# Minibinder variants against a YlxR domain-containing protein

The target was a YlxR domain-containing protein from Actinomycetes.

Target sequence: MTKSADARPGKARERTCIGCRKRSSPADLLRMTVSGGPGSLTVLPDPDRRAPGRGAHLHPATECFDLAVRRKAFPRAFKVPGPLDVTGLREYVAQRDM

Starting binder: QLYFKELSEEEGIKLLKEYFGYEYYSKFEQKIRLKVFKKVVKEAKKKNLSLEDVYKLRQKEYLKYYKKYGDKFEPPNEDEDEFYDEYFKNQ

Predicted structure:
Amino acid sequence: MTKSADARPGKARERTCIGCRKRSSPADLLRMTVSGGPGSLTVLPDPDRRAPGRGAHLHPATECFDLAVRRKAFPRAFKVPGPLDVTGLREYVAQRDM
Amino acid sequence: QLYFKELSEEEGIKLLKEYFGYEYYSKFEQKIRLKVFKKVVKEAKKKNLSLEDVYKLRQKEYLKYYKKYGDKFEPPNEDEDEFYDEYFKNQ
């Protein structure tokens, strides 16, 4: 129940959801990265926050995913020319929007 | 131990332009990010703001631009956050 006093209570640095634009703890956000080369870029979920490269953050909720798509936020957040495949990300987010 | 030299406002502005303003954003959006950075730097020095308060102030300023410009103004990404971390850590 009670955490040990010797465990540091880390303040995780907040990040901004590219969908709703609110700042939240990393614990509440999904980090995402881009993989692939020109013409075949894919946005991958990075739940462990270990993937190298430029990352972006999104609440794992369909509403925030849809906002990000509507706003064209994925290419801008990653500073890559489109197109980006977000199909796998969409399914990942849909599974967690419960 | 090697310590990073404190960056001047001009050096911070140059780095901000290098990392966040060039490839996919309009010049007007770049100007807004620069304006906000300058304001945050001034307030942080004046009030000795913590990094947490720096981010709160930036968010307060950015909320105005989200409302005014809607989808044309982007939220900060990891690179912009890392820039703020590095700049204000070296104060």

None of these binders was made or assayed, and all structures and binding effects are computed predictions.

## p.Glu52Lys

Predicted engagement of the target by the p.Glu52Lys variant was essentially unchanged. Glu52, in the binder's third helix, had formed a salt bridge with target Lys11, whereas the lysine found no lasting partner. That bridge appeared dispensable, although gains elsewhere, such as a bridge from binder Asp71 to target Arg21, may have offset its loss. The starting design remained the baseline.

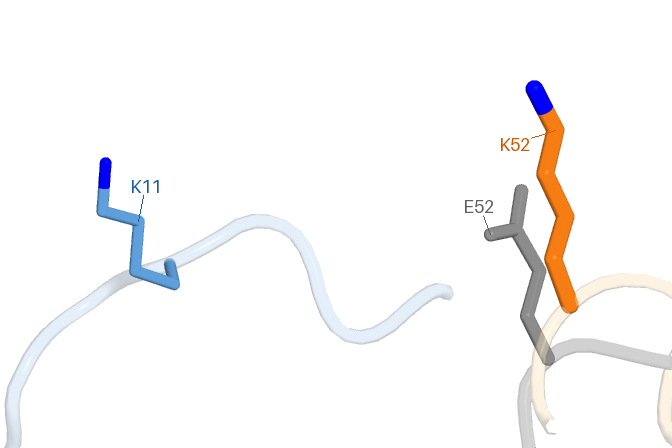
p.Glu52Lys beside target Lys11, with the old side chain in gray, the new one in orange and target residues in blue. Only one of the repeated predictions is pictured each time, with dashes for its possible hydrogen bonds; the text counts only contacts that most of the models share.

## p.Phe20Met

With p.Phe20Met, predicted binding improved. Neither side chain at this first-helix position stayed in contact with the target. Elsewhere, binder Tyr25 settled against target Lys79, and binder Asp71 traded its salt bridge with target Arg71 for one with Arg21. The flexible methionine may have acted indirectly, through the binder's own packing. This variant became the baseline.

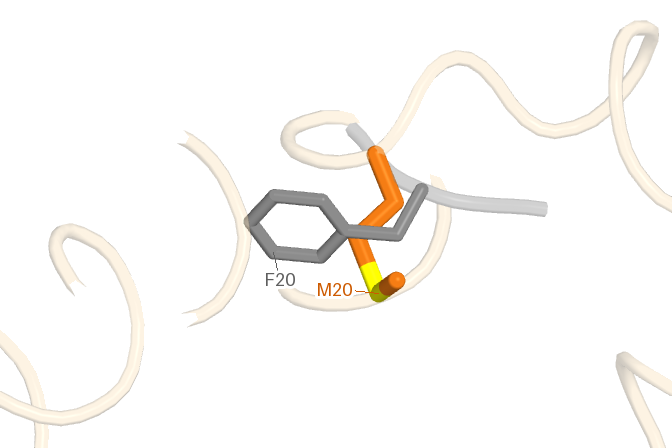
p.Phe20Met, with the old binder laid onto the new pose and no target residue near enough to draw.

## p.Asp71Tyr/p.Asp81Gln

The binder was changed by p.Asp71Tyr/p.Asp81Gln, and a severe impairment of binding was predicted. Binder Asp71, in the loop before the fourth helix, had paired with target Arg21, rested against Arg71 and made a backbone hydrogen bond to Arg76. Binder Asp81, in that helix, had bridged target Arg15 and Arg23. The variant could not be placed reliably on the target. Removing negative charge opposite so many arginines was the likely cause, but the two effects could not be separated. Both mutations were dropped.

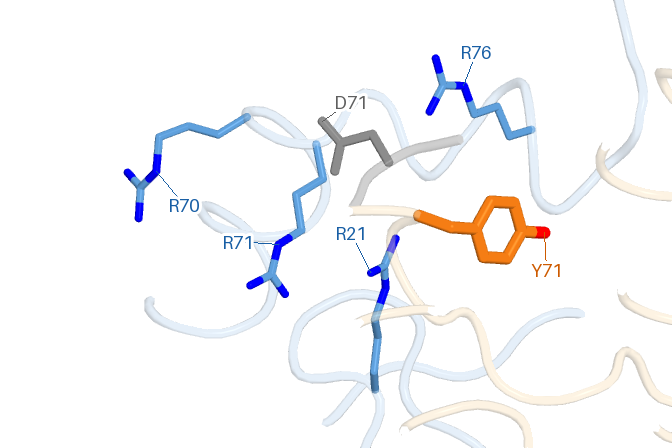
p.Asp71Tyr near target Arg21, Arg70, Arg71 and Arg76, with the variant laid onto the earlier pose.

## p.Glu78Asp

After p.Glu78Asp, the binder was predicted to hold the target about as tightly as the baseline did. Glu78, in the fourth helix, had reached target Arg31 for a salt bridge and lain against Arg15, Gly55 and His57. The shorter aspartate kept the charge but gave up the bridge, instead hydrogen-bonding to target His57 and the backbone of Ala56. The binder moved on the target, and gains and losses seemingly balanced. Glu78 was retained.

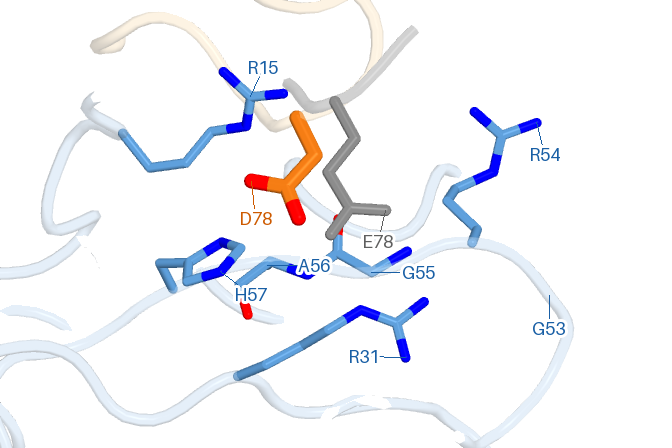
p.Glu78Asp among target Arg15, Arg31, Gly55, Ala56 and His57.

## p.Tyr55Pro

Modelled engagement by the p.Tyr55Pro variant waned. Tyr55, in the third helix, had leaned on target Arg23, and the proline variant had no dependable binding mode. Proline lacks both the broad aromatic face and the backbone NH that a helix needs, so lost contact and a distorted helix were both plausible causes. The baseline stood.

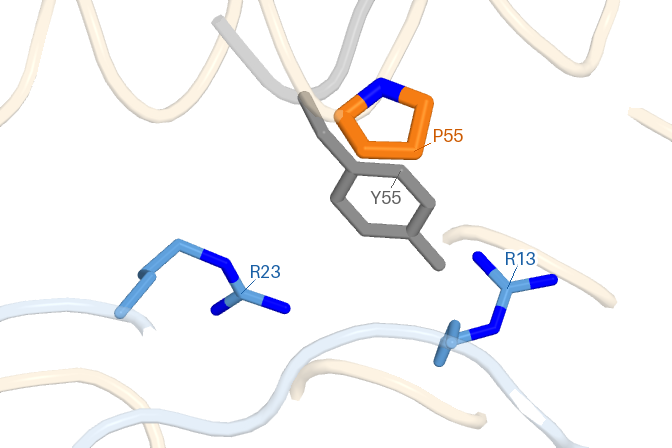
p.Tyr55Pro near target Arg13 and Arg23.

## p.Asp81Leu

With p.Asp81Leu, predicted binding suffered badly. Leucine could not replace the salt bridges from this fourth-helix aspartate to target Arg15 and Arg23, and the complex became too uncertain to interpret. Since Asp71 was untouched here, replacing Asp81 alone was enough for a large loss, which suggested that these arginines needed an acidic partner. Asp81 stayed.

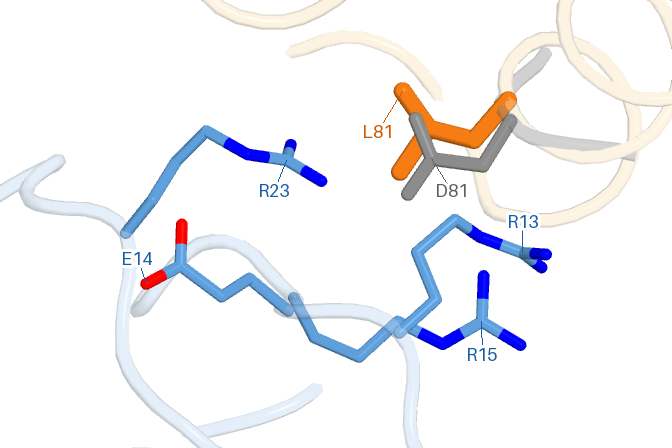
p.Asp81Leu near target Arg15 and Arg23, with the variant laid onto the earlier pose.

## p.Asp85Glu

The p.Asp85Glu mutation was predicted to enhance binding. Asp85, further along the fourth helix, had rested against target Arg13 and formed a salt bridge with it. Glutamate kept the bridge, and binder Asp71 regained its pairing with target Arg71. The longer side chain may have reached its partner more easily, and glutamate also suits helices better than aspartate. Glu85 entered the baseline.

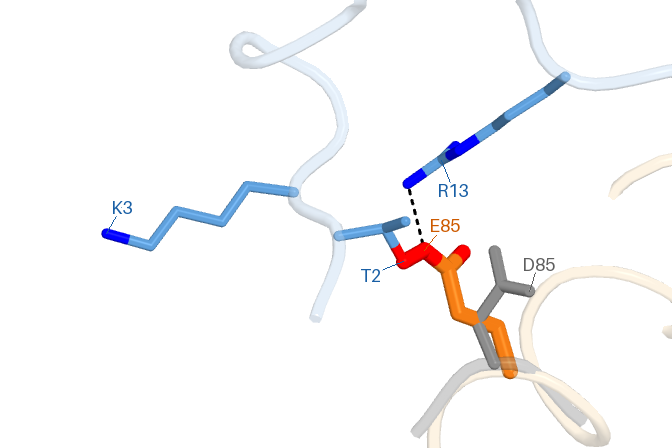
p.Asp85Glu with target Thr2, Lys3 and Arg13.

## p.Pro75Tyr

After p.Pro75Tyr, the binder was expected to hold the target far more loosely than the baseline did. Pro75, in the loop before the fourth helix, had nestled against target Thr16 and Arg21. No trustworthy placement emerged with tyrosine. The larger ring probably did not fit, and the loop may also have depended on proline's rigidity. Pro75 was kept.

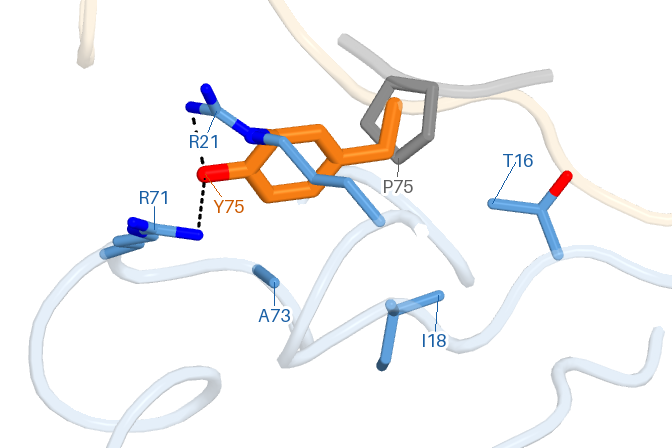
p.Pro75Tyr near target Thr16, Ile18 and Arg21.

## p.Tyr66Ile

Predicted engagement by the p.Tyr66Ile variant fell sharply. Tyr66, in the third helix, had lain against target Arg21, and with isoleucine the binder's position was unresolved. An aromatic ring offers arginine a flat, electron-rich surface, which a shorter, branched aliphatic group presumably could not imitate. The mutation was discarded.

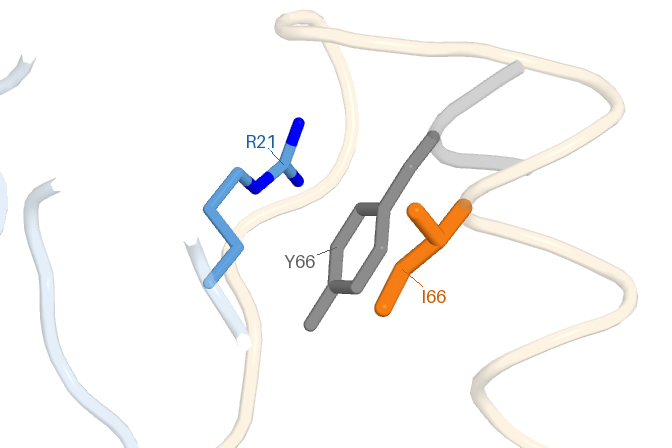
p.Tyr66Ile beside target Arg21.

## p.Glu85Tyr

With p.Glu85Tyr, computed binding improved. The salt bridge from this fourth-helix position to target Arg13 gave way to a tyrosine lying against the same arginine. Negative charge was evidently not required here, and a broad ring may have served better than an exposed ion pair. Tyr85 was carried forward.

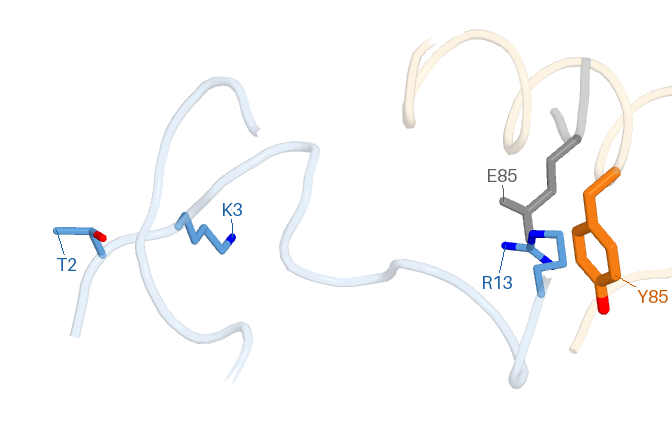
p.Glu85Tyr with target Thr2, Lys3 and Arg13.

## p.Glu78Asp on the Tyr85 background

The p.Glu78Asp mutation was applied to the updated baseline, and impaired binding was predicted. This time aspartate kept the salt bridge to target Arg31, added one to Arg15 and hydrogen-bonded to Gly55, Ala56 and His57. Meanwhile, binder Asp81 lost its own bridge to target Arg15. Competition for that arginine was possible, but with further contacts gained elsewhere, the interface did not readily explain the decline. Glu78 remained.

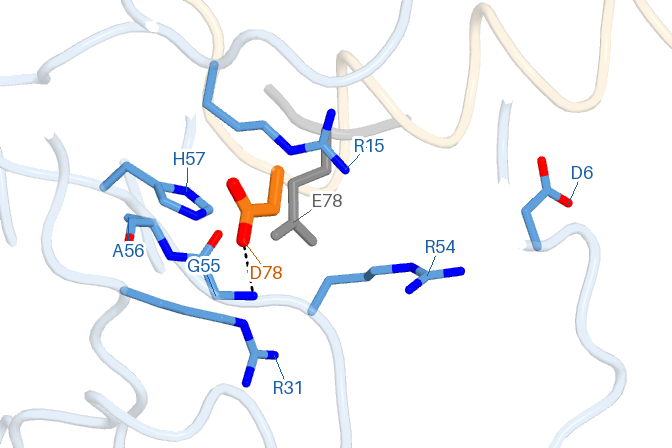
p.Glu78Asp among target Arg15, Arg31, Gly55, Ala56 and His57.

## p.Met20Phe

After the p.Met20Phe reversion, the modelled hold on the target was looser than the baseline's. Again, neither residue at this first-helix position made persistent contact with the target. The result confirmed the earlier preference for methionine without revealing its cause, and Met20 stayed.

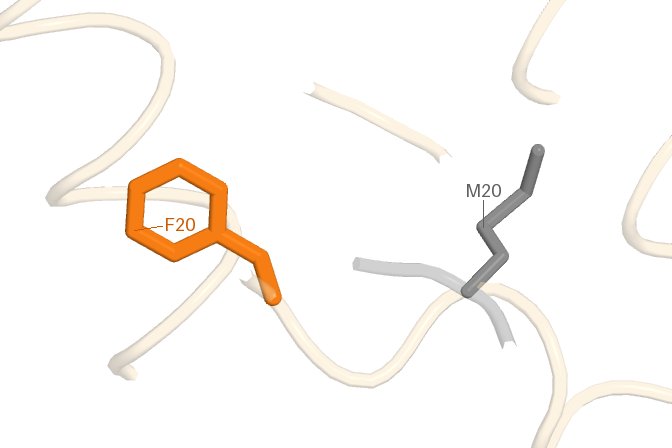
p.Met20Phe, with the old binder laid onto the new pose and no target residue close enough to show.

## p.Arg33His/p.Glu78Asp

Predicted engagement by the p.Arg33His/p.Glu78Asp variant intensified. Position 33, in the second helix, had no stable target contact before or after. Asp78 hydrogen-bonded to target His57 but lacked glutamate's bridge to Arg31. The binder repositioned, with its Tyr19 and Tyr24 hydrogen-bonding to target Lys79 and its Tyr24 resting on target Val80.

Asp78 alone had fared worse on this same baseline, so His33 made the difference in its presence, perhaps by reducing positive charge near a basic target. His33 was never tried alone. Both mutations joined the baseline.

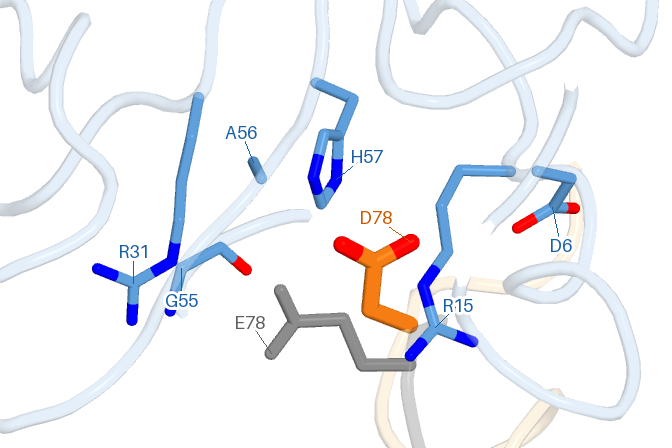
p.Glu78Asp from the double mutant, near target Arg15, Arg31 and His57.

## p.Gln59Arg

With p.Gln59Arg, predicted binding suffered greatly. Gln59, in the third helix, had sat against target Arg23, and the arginine variant gave no credible docking arrangement. Repulsion was a likely reason, as the mutation added a bulky positive group facing target Arg21, Lys22 and Arg23, next to the binder's own Arg58. Gln59 was retained.

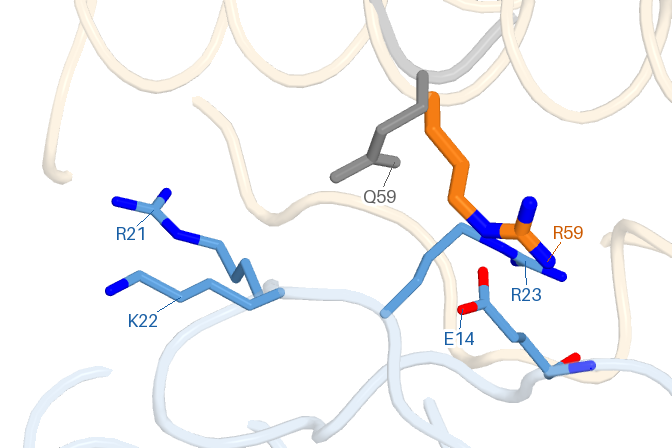
p.Gln59Arg facing target Arg21, Lys22 and Arg23, with the variant laid onto the earlier pose.

## p.Tyr19Lys

The binder was changed by p.Tyr19Lys, and enhanced binding was predicted. This first-helix residue hydrogen-bonded to target Lys79 through its backbone both before and after. New contacts arose elsewhere: binder Tyr24 with target Arg76, binder Leu51 with target Pro9, and binder Glu52 with the backbone of target Gly10. Others were lost, including the salt bridge from binder Glu74 to target Arg76. The benefit seemed indirect, and it showed that added positive charge was not always harmful. Lys19 was adopted.

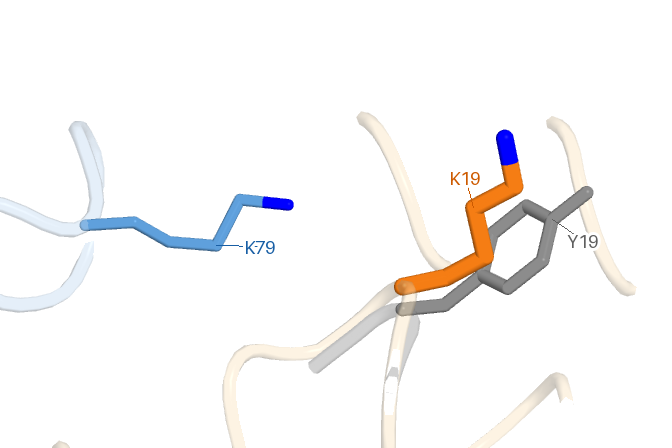
p.Tyr19Lys beside target Lys79.

## p.Tyr85Thr

After p.Tyr85Thr, the binder was predicted to hold the target much more loosely than the baseline did. Tyr85, in the fourth helix, had by then come to lie against target Arg8. Threonine instead touched and hydrogen-bonded to target Arg13, while binder Leu51 lost target Pro9 and binder Glu52 lost its hydrogen bonds to target Gly10 and Lys11. A short, β-branched residue may have been unable to hold this N-terminal stretch of the target in place. Tyr85 stayed.

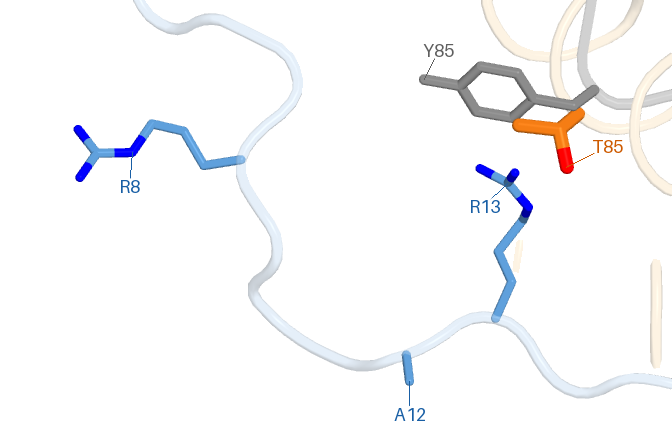
p.Tyr85Thr with target Arg8, Ala12 and Arg13.

## Final design

The best design was p.Tyr19Lys/p.Phe20Met/p.Arg33His/p.Glu78Asp/p.Asp85Tyr. It was predicted to bind far better than the starting binder, with a confidently modelled interface.

Final sequence: QLYFKELSEEEGIKLLKEKMGYEYYSKFEQKIHLKVFKKVVKEAKKKNLSLEDVYKLRQKEYLKYYKKYGDKFEPPNDDEDEFYYEYFKNQ

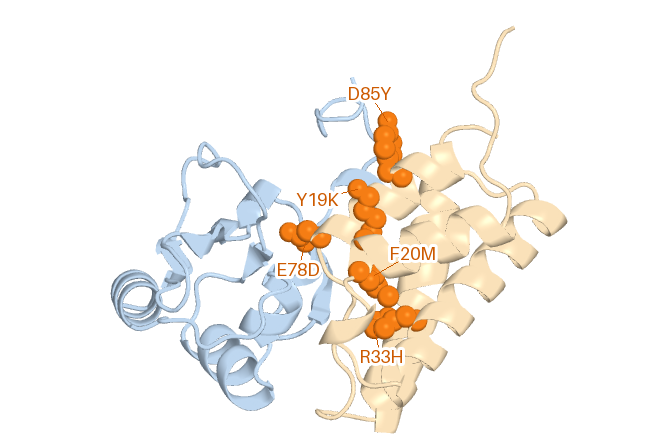
The final complex, with the target in pale blue, the binder in pale orange and the side chains that differ from the start as orange spheres.

## What the target wants from a binder

The predictions favored meeting this arginine-rich surface with both acids and rings. Among the binder's acids, Asp81, opposite target Arg23, had the clearest support. Binder Asp71, Glu74, Asp79 and Glu82 also formed salt bridges in the final model, though none was tested alone. Position 78 always carried an acid, with aspartate preferred only alongside His33.

Tyrosine was favored at binder position 66, against target Arg21, and at 85, against target Arg8 or Arg13, where larger side chains did better than small ones. Tyr55 in the third helix, compact Pro75 against target Thr16 and Arg21, and neutral Gln59 against target Arg23 were also worth preserving. Met20, His33 and Lys19 appeared to help indirectly.

The predictions disfavored a hydrophobic replacement for Asp81, positive charge at 59, proline at 55, a bulky ring at 75, and β-branched residues in place of Tyr66 or Tyr85.